# Designing a nanobody against the sulfurtransferase TusA

The surface this nanobody covers is formed mostly by helices and neighboring loops, with hydrophobic side chains set among many charged ones. It belongs to the sulfurtransferase TusA from Alphaproteobacteria. All structures and binding outcomes here are computed predictions, with no affinity measurements behind them.

Target sequence: MNCDKYYYRVIDLSGLRCPIPVLRLKKELNTEKSGSIIKVFTTDPATLKDFEIFCNKTGDIIIKSFKESDKFVFIIRKKDKL

Starting nanobody: DVQLVESGGGLVNPGGSLRLSCAASGRTISDDAMGWFRQAPGKEREFVVAISFSGGTSDAVSLEGRFTISRDNAKNTVYLQINSLRPEDTAVYYCASAGYGDSDSDDELGVFDYWGQGTLVTVSS

Folding the sequences together gives this model.
């Protein structure tokens, strides 16, 4: 019964240093439809604060963030309106 | 309508210091991610130092900490402090910014929205 029913677009930003990961997130979210969900991997700890500040400003929603092994993982929903 | 204008370049002796300025108009850059890049003759443009949305900074490790970014929000300006100048630091230095909003930038570095036209730093040999 261990089933992931959501198929996320996965964006791997591992190995990138600030501010590149958050600027890449910005570009990737530009192409996402309203309400779409993406999964993002990073390794730079600065992304914890950078992503939070960015998403709070833009209205995109970090649904979930956590550390898995040596990576940070973010599940992010593109804001719903234009 | 958005402009980034670098200034402060010039001829300088090895071992010297120099501060470059990047003044922005048409947009407030206090909340932007900002970066400094450089391009030496015959080379590709390379990363020097940046400051992120959170205020955290990172620099190119090969530059040995000789380059420091700072910003003055009251003047809508960022600075690049260059210490212990070497002849290999001779290059055109560019300022770049990225804000929160969508952008039509097609820049090959892919992530910054606006670029200045550069200021030349020449370190005598």
């Amino acid at each position: 019964m261990n089933c992931d029913k959501y198929y996320y677009r996965v964006i791997d930003l591992s190995g990138l240093r600030c501010p590149i990961p958050v600027l890449r997130l910005k570009k990737e979210l530009n192409t996402e439809k309203s309400g779409s969900i993406i999964k993002v991997f990073t390794t730079d700890p600065a992304t914890l604060k950078d992503f939070e500040i960015f998403c709070n400003k833009t209205g995109d929603i970090i649904i979930k963030s956590f550390k898995e092994s040596d990576k940070f993982v973010f599940i992010i929903r593109k804001k719903d309106k234009l | 309508d958005v402009q980034l204008v670098e200034s402060g370049g010039g001829l300088v002796n090895p071992g010297g210091s120099l501060r470059l300025s990047c003044a922005a108009s048409g947009r407030t850059i206090s909340d932007d991610a900002m970066g400094w890049f450089r391009q030496a003759p015959g080379k590709e443009r390379e990363f020097v130092v940046a400051i992120s949305f959170s205020g955290g900074t990172s620099d190119a490790v090969s530059l040995e900490g000789r380059f420091t970014i700072s910003r003055d929000n009251a003047k809508n300006t960022v600075y690049l402090q260059i210490n212990s100048l070497r002849p290999e630091d001779t290059a055109v230095y560019y300022c770049a910014s990225a804000g929160y909003g969508d952008s039509d930038s097609d820049d090959e570095l892919g992530v910054f929205d606006y670029w200045g036209q550069g200021t030349l730093v020449t370190v005598s040999s």

Numbering runs sequentially along each chain, without an antibody numbering scheme. Every change is in the binder, mostly in its binding loops CDR2 and CDR3. Each design is made from, and compared with, the baseline: the best design so far.

## Design 1: Ser52→Leu/Ser58→Phe

Problem: What happens when two CDR2 serines become large and hydrophobic?

Solution: Predicted affinity is lower. Both serines lie against the target's Cys18, with Ser52 hydrogen-bonding to target Asp50 and Ser58 to the Cys18 backbone. The variant cannot be placed reliably, perhaps because the replacements crowd this loop.

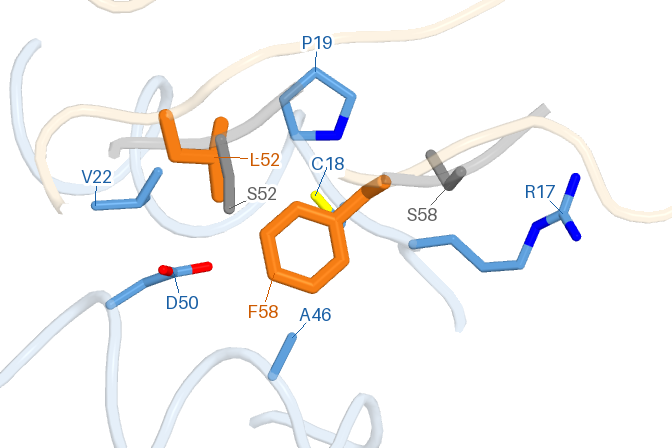
Ser52→Leu/Ser58→Phe near target Cys18, Pro19 and Asp50, with old side chains gray, new ones orange and target residues blue. Dashes in these pictures mark polar contacts in a single prediction; the text counts only contacts that most of the models share.

## Design 2: Ala33→Phe/Ser58→Met

Problem: How does a ring in CDR1 fare alongside a flexible chain in CDR2?

Solution: The pair is predicted to impair binding. Ala33 rests on the target's Pro19 and Leu23, and Ser58 on its Cys18. No dependable binding mode emerges, so overcrowding is only an inference.

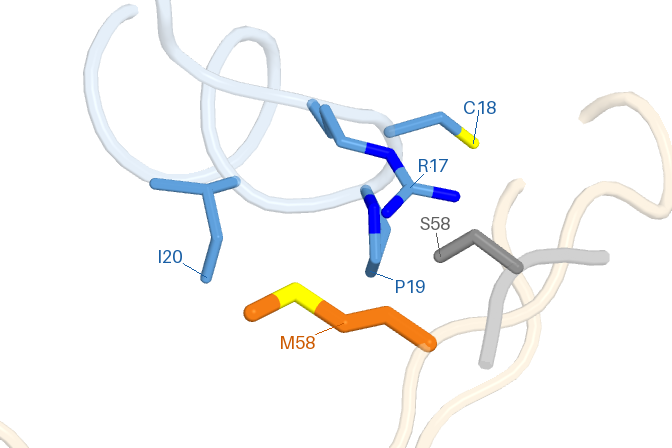
Ser58→Met beside target Cys18, Pro19 and Ile20.

## Design 3: Ser54→Asp/Tyr100→Lys

Problem: What comes of adding an acid to CDR2 and a base to CDR3?

Solution: Predicted binding is much weaker. Ser54 hydrogen-bonds to target Asp50, while Tyr100 lies on target Phe54, Lys57 and Thr58. The variant's placement is uncertain, but each change would bring like charges together, and repulsion is plausible.

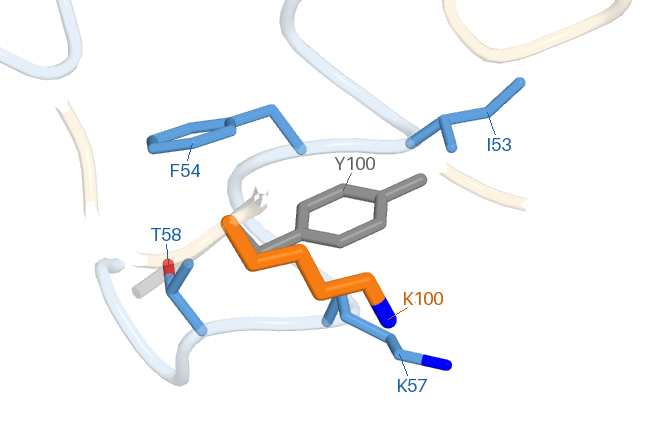
Tyr100→Lys laid onto the earlier pose, with target Phe54, Lys57 and Thr58.

## Design 4: Ser58→Ala/Ala98→Met

Problem: What if CDR2 loses a hydroxyl and a CDR3 side chain lengthens?

Solution: Predicted affinity is higher, and both changes enter the baseline. Ala98 meets only the target's Leu23, whereas Met98 also reaches Lys26 and Phe54, probably filling hydrophobic space. Ala58 trades the hydrogen bond to target Cys18 for contact with Pro19 and Ile20. The whole binder shifts too, so neither change can claim the gain alone.

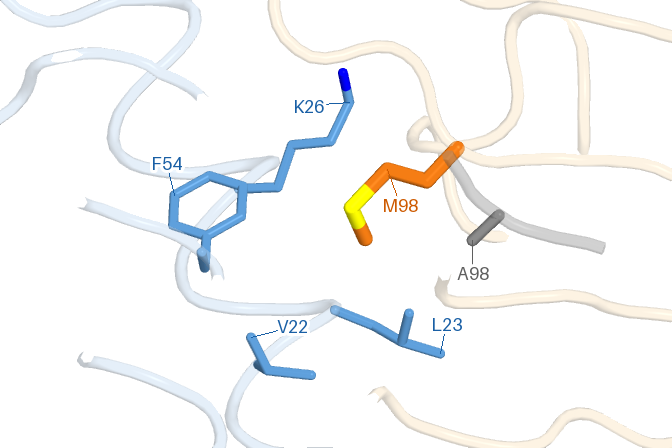
Ala98→Met among target Val22, Leu23, Lys26 and Phe54.

## Design 5: Ser52→Gly/Ser103→Val

Problem: How does removing a CDR2 side chain combine with a valine in CDR3?

Solution: This is expected to enhance affinity, and both changes are kept. Gly52 gives up the hydrogen bond to target Asp50 and only grazes Pro19. Where Ser103 brushes target Asn30, Val103 settles against Lys26 and Asn30, with a backbone hydrogen bond to the latter. Binder Asp59 also gains a salt bridge to target Arg17. These gains may outweigh the lost bond.

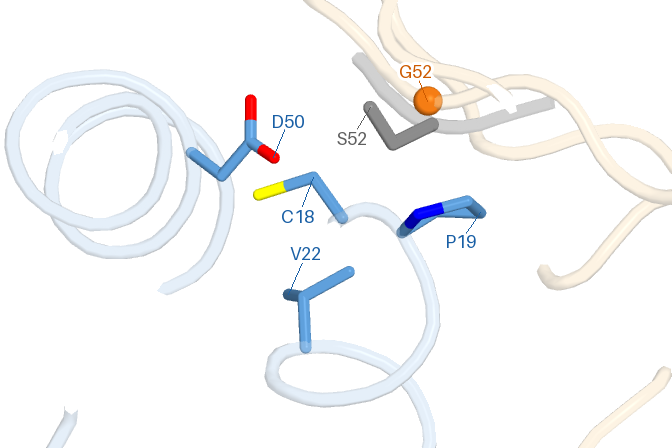
Ser52→Gly near target Cys18, Pro19 and Asp50.

## Design 6: Ala50→Phe/Val111→Trp

Problem: What do aromatic rings do at these CDR2 and CDR3 positions?

Solution: They are predicted to diminish binding sharply. Ala50 touches target Pro19, and Val111 leans on target Lys27 while its backbone bonds to Lys26. With the rings present, no trustworthy arrangement appears; one or both may be too large.

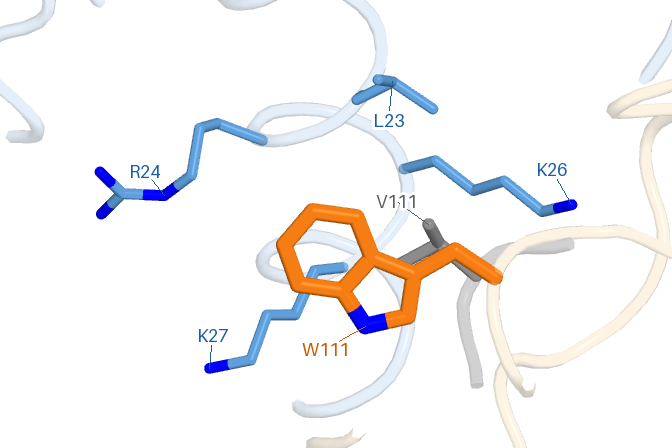
Val111→Trp beside target Leu23, Lys26 and Lys27.

## Design 7: Phe53→Val/Gly101→Ser

Problem: What follows when a CDR2 ring becomes valine and a CDR3 glycine becomes serine?

Solution: Predicted binding is stronger, and the baseline takes both changes. Val53 keeps the ring's contacts with target Asp50 and Ile53 but lets go of Val22 and Phe54. Ser101 only skims target Lys26 and Asn30. Meanwhile binder Met98 reaches target Val22, and binder Thr57 gains a backbone hydrogen bond to target Arg17. The smaller residue may let its neighbors settle, although Val103 loses some packing and Asp59 its salt bridge.

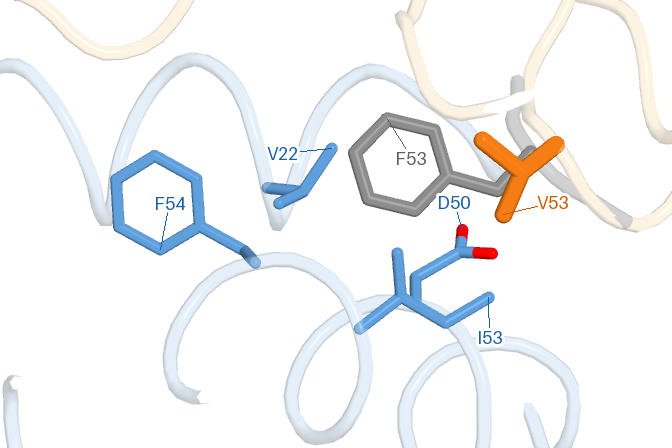
Phe53→Val with target Val22, Asp50, Ile53 and Phe54.

## Design 8: Asp102→Gly/Val111→Leu

Problem: How does CDR3 respond to losing an acid and enlarging a valine?

Solution: Predicted affinity is far lower. Asp102 forms salt bridges with the target's Lys78, Lys79 and Lys81, all of which glycine abandons. Leu111 adds packing against target Leu23 and Lys26, but binder Met98 loses target Val22. The missing charge pairing is a likely contributor.

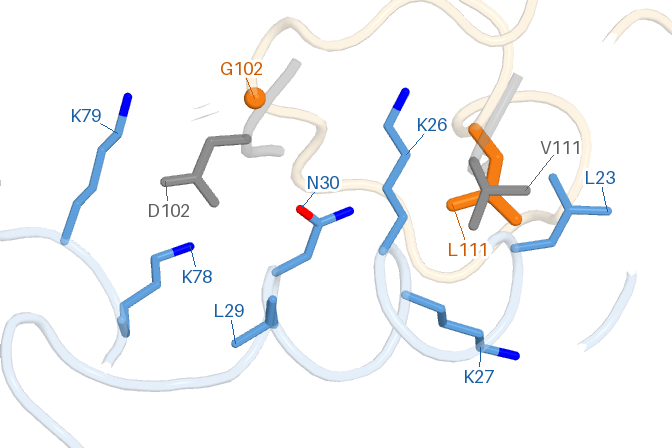
Asp102→Gly/Val111→Leu with target Leu23, Lys26, Lys27, Lys78 and Lys79.

## Design 9: Met98→Phe/Leu109→Phe

Problem: What is the effect of two phenylalanines in CDR3?

Solution: They are expected to reduce affinity greatly. Phe98 meets the same target residues as methionine (Val22, Leu23, Lys26 and Phe54) but lacks its backbone hydrogen bond to Lys26. Position 109 makes no lasting contact either way. A rigid ring may fit less well than a flexible chain.

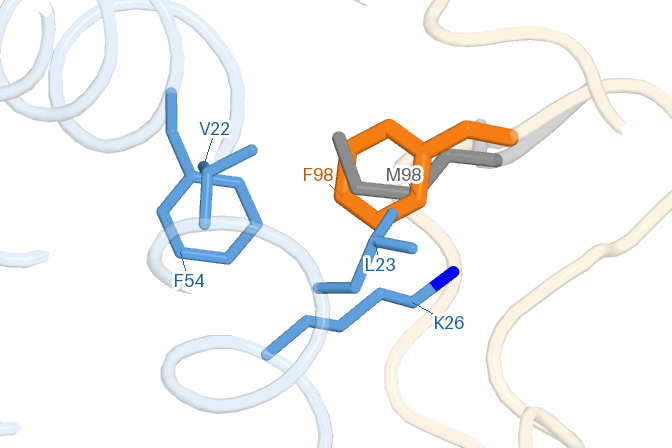
Met98→Phe among target Val22, Leu23, Lys26 and Phe54.

## Design 10: Ala33→Leu/Val111→Ile

Problem: What about modest hydrophobic enlargements in CDR1 and CDR3?

Solution: Predicted binding is considerably weaker. Leu33 presses on target Pro19, Val22 and Leu23, which alanine merely grazes. Ile111 also packs more widely, but loses the backbone hydrogen bond to target Lys26. The salt bridge to target Lys57 moves from binder Asp31 to Asp32, suggesting that the added bulk displaces neighbors.

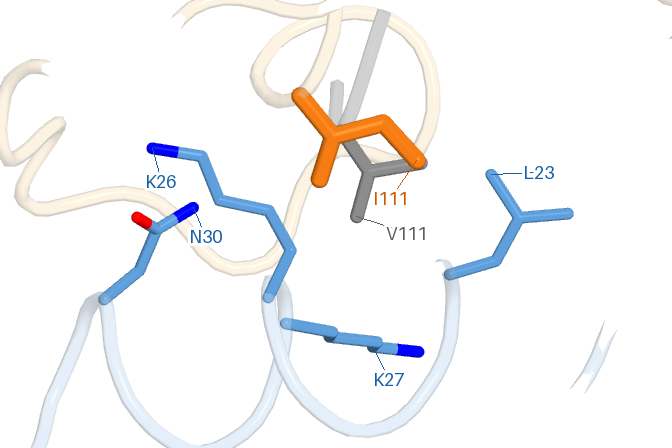
Val111→Ile beside target Leu23, Lys26 and Lys27.

## Design 11: Ser54→Trp/Met98→Tyr

Problem: How do large rings with polar groups fare in CDR2 and CDR3?

Solution: They are predicted to impair binding severely. The changes remove Ser54's hydroxyl, which bonds to target Asp50, and Met98's flexible fit against target Val22, Leu23 and Phe54. The complex is too uncertain to show which matters more.

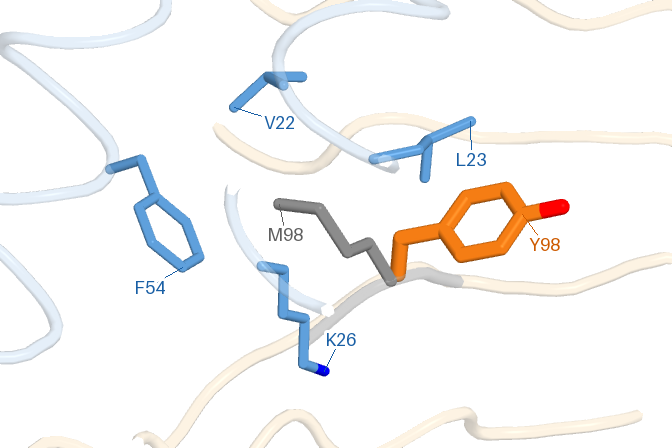
Met98→Tyr laid onto the earlier pose, with target Val22, Leu23, Lys26 and Phe54.

## Design 12: Gly56→Ala/Asp102→Gln

Problem: What if CDR2 gains a methyl group and a CDR3 acid becomes an amide?

Solution: Predicted affinity is lower. Ala56 makes firmer contact with target Cys18 than glycine does. Gln102 hydrogen-bonds to target Asp60 in place of the salt bridges to Lys78, Lys79 and Lys81. As with glycine here, a neutral residue seems a poor substitute beside these lysines.

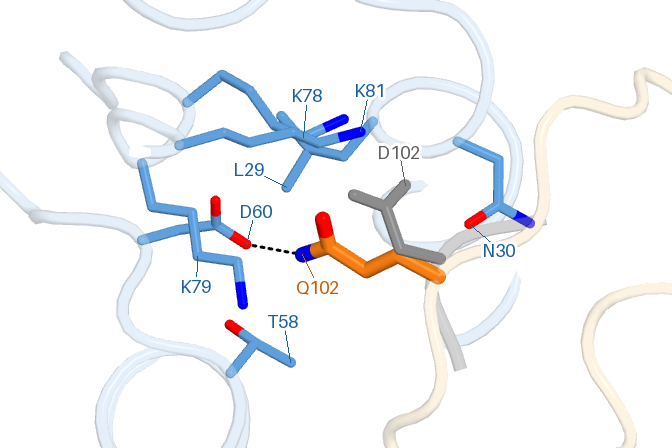
Asp102→Gln near target Asp60, Lys78, Lys79 and Lys81.

## Design 13: Gly56→Ser/Met98→Tyr

Problem: How does tyrosine at CDR3 position 98 behave with a small CDR2 change?

Solution: Predicted binding is again much weaker, with no reliable placement. Gly56 has only a glancing contact with target Cys18 and Pro19, whereas Met98 is well engaged around Leu23 and Phe54. Every ring tried at 98 accompanies a large drop, which casts suspicion on the tyrosine.

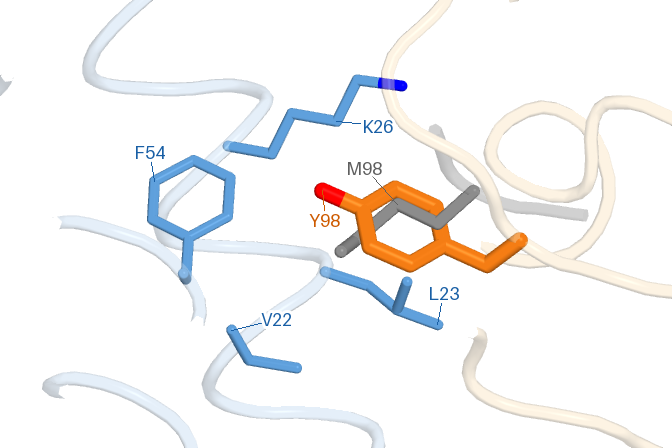
Met98→Tyr with target Val22, Leu23, Lys26 and Phe54.

## Design 14: Val103→Ile/Asp113→Ser

Problem: What results from lengthening one CDR3 residue and neutralizing another?

Solution: The combination is expected to reduce affinity. Val103's backbone hydrogen bond to target Asn30 disappears, as does Asp113's salt bridge to target Lys26. Neither replacement stays in contact, so either loss could be responsible.

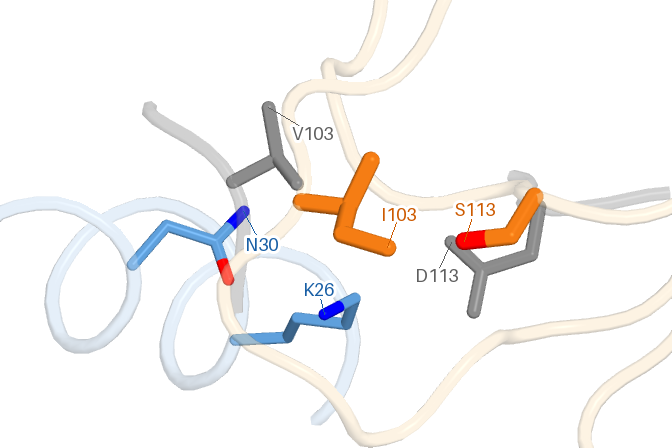
Val103→Ile/Asp113→Ser near target Lys26 and Asn30.

## Design 15: Gly99→Gln/Ser105→Glu

Problem: What do longer polar side chains do in CDR3?

Solution: Predicted affinity is markedly lower. Gly99 and Ser105 use their backbones to hydrogen-bond with target Lys26 and Lys27, respectively. The variant has no well-defined position on the target; longer side chains may disturb the loop shape those bonds require.

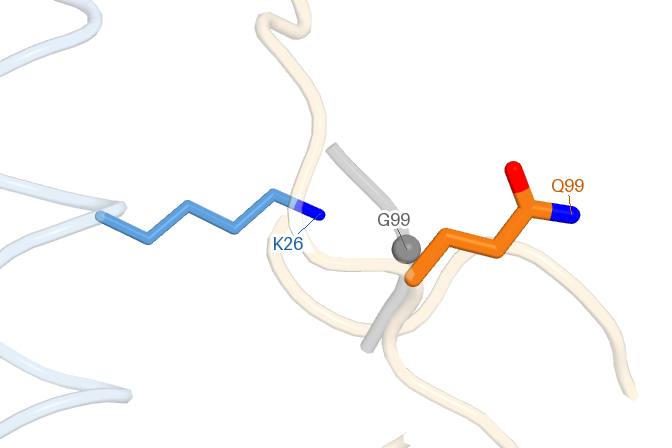
Gly99→Gln beside target Lys26.

## Design 16: Ala58→Thr/Tyr100→Phe

Problem: What happens when CDR2 gains a hydroxyl and CDR3 loses one?

Solution: The exchange is predicted to improve binding, and both changes are carried forward. Binder Thr58 keeps alanine's contact with target Ile20 and adds hydrogen bonds to the backbone of Arg17 and Cys18. Phe100 retains tyrosine's contacts with target Phe54, Lys57 and Thr58. The new bonds offer a plausible explanation, though neither change is tested alone.

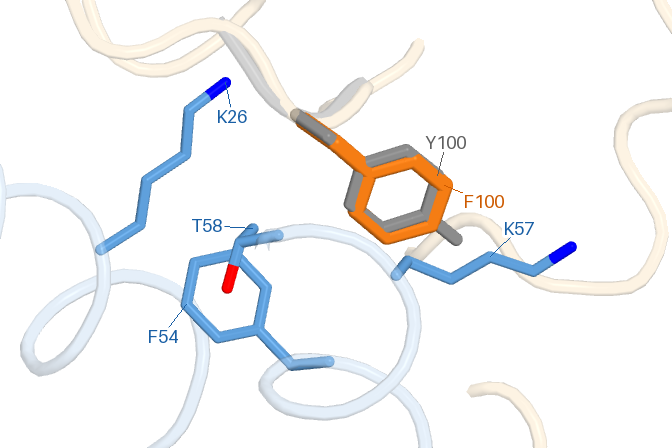
Tyr100→Phe against target Phe54, Lys57 and Thr58.

## Design 17: Ile51→Val/Gly56→Ile

Problem: What if CDR2 shrinks at one position and grows at another?

Solution: Predicted affinity is essentially unchanged, and the baseline stays. Position 51 just brushes target Pro19 before and after, while Ile56 now rests on target Cys18. Position 56 appears to have room for bulk, so the drops in designs 12 and 13 more likely stem from the accompanying changes.

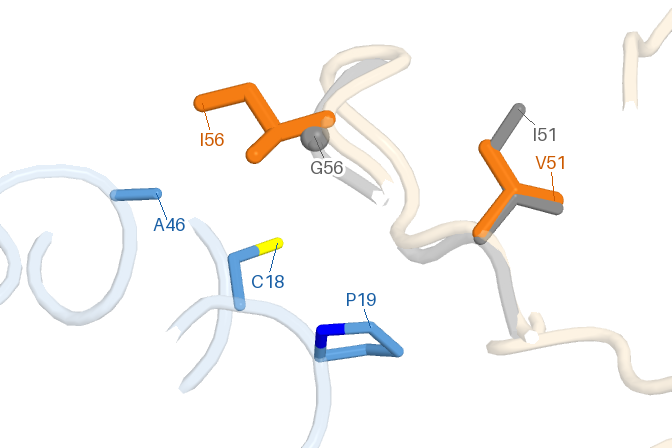
Ile51→Val/Gly56→Ile near target Cys18 and Pro19.

## Design 18: Ala33→Phe/Phe100→Leu

Problem: How does adding a ring to CDR1 while removing one from CDR3 turn out?

Solution: It is predicted to diminish binding substantially. Phe33 extends beyond target Pro19 to Val22 and Asp50, but Leu100 keeps only target Lys57, losing Phe54 and Thr58. Lost aromatic packing and crowding at 33 may both contribute.

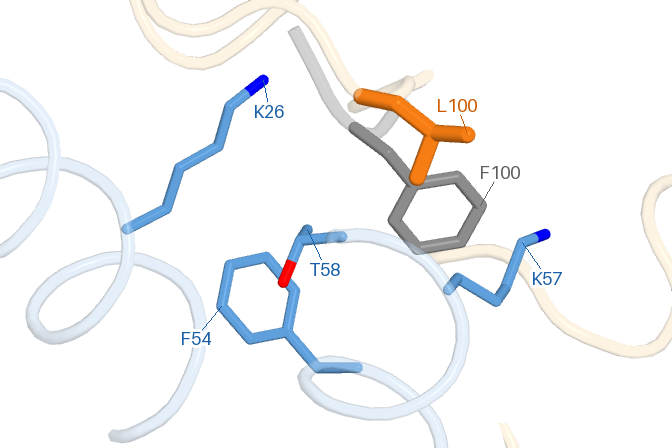
Phe100→Leu with target Phe54, Lys57 and Thr58.

## Design 19: Gly52→Arg/Thr58→Arg

Problem: What do two arginines bring to CDR2?

Solution: Predicted binding is far weaker. Gly52 sits near target Cys18 and Pro19, and binder Thr58 bonds to the backbone of Arg17 and Cys18. No convincing complex forms in the model. Long side chains probably lack room here, and target Arg17 may repel them.

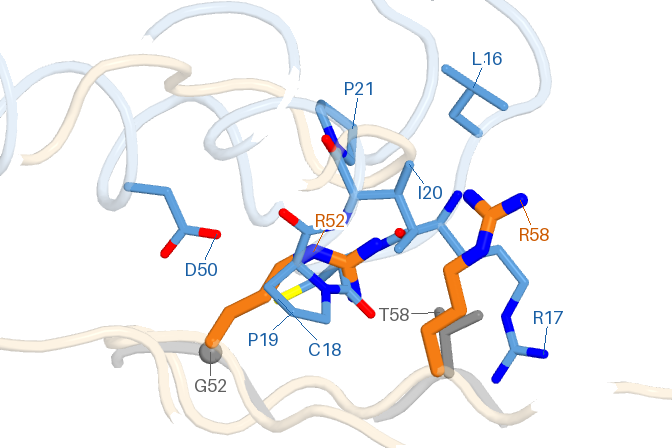
Gly52→Arg/Thr58→Arg laid onto the earlier pose, with target Arg17, Cys18, Pro19 and Asp50.

## The resulting nanobody

Design 16 is the best overall, with a confidently modelled interface and much higher predicted affinity than the start. It carries Ser52→Gly/Phe53→Val/Ser58→Thr/Ala98→Met/Tyr100→Phe/Gly101→Ser/Ser103→Val.

Its sequence: DVQLVESGGGLVNPGGSLRLSCAASGRTISDDAMGWFRQAPGKEREFVVAIGVSGGTTDAVSLEGRFTISRDNAKNTVYLQINSLRPEDTAVYYCASMGFSDVDSDDELGVFDYWGQGTLVTVSS

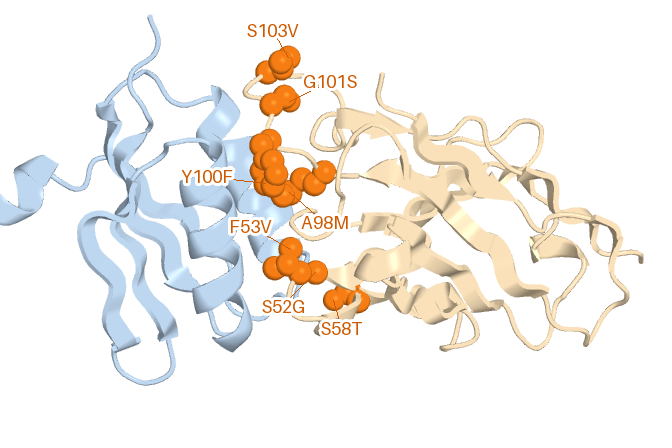
The whole final complex, with the target pale blue, the binder pale orange and side chains that differ from the start as orange spheres.

## What this target wants from a binder

Changes come in pairs, so preferences at single positions are inferences. On the target's helices, the predictions favor a flexible methionine at binder position 98, against Val22, Leu23 and Phe54, and an aromatic ring at 100, against Phe54, Lys57 and Thr58. Binder Phe112 adds contact with target Leu23.

Around the target's loop from Arg17 to Pro19, they favor small binder residues: alanine at 33 and 50, glycine at 52, and threonine at 58 to hydrogen-bond with the backbone. Nearby, a compact Val53 suits target Asp50 and Ile53.

They also favor acids facing the target's lysines: binder Asp31 at Lys57, Asp113 at Lys26, and Asp102 at Lys78, Lys79 and Lys81. Binder Gly99, Val103 and Val111 supply backbone hydrogen bonds to target Lys26 or Asn30 and are worth preserving.

The predictions argue against bulk at binder positions 33, 50, 52, 58 and 111, rings at 98, losing the ring at 100, and neutralizing 102 or 113. On this surface, extra contact from a larger side chain often fails to raise predicted affinity.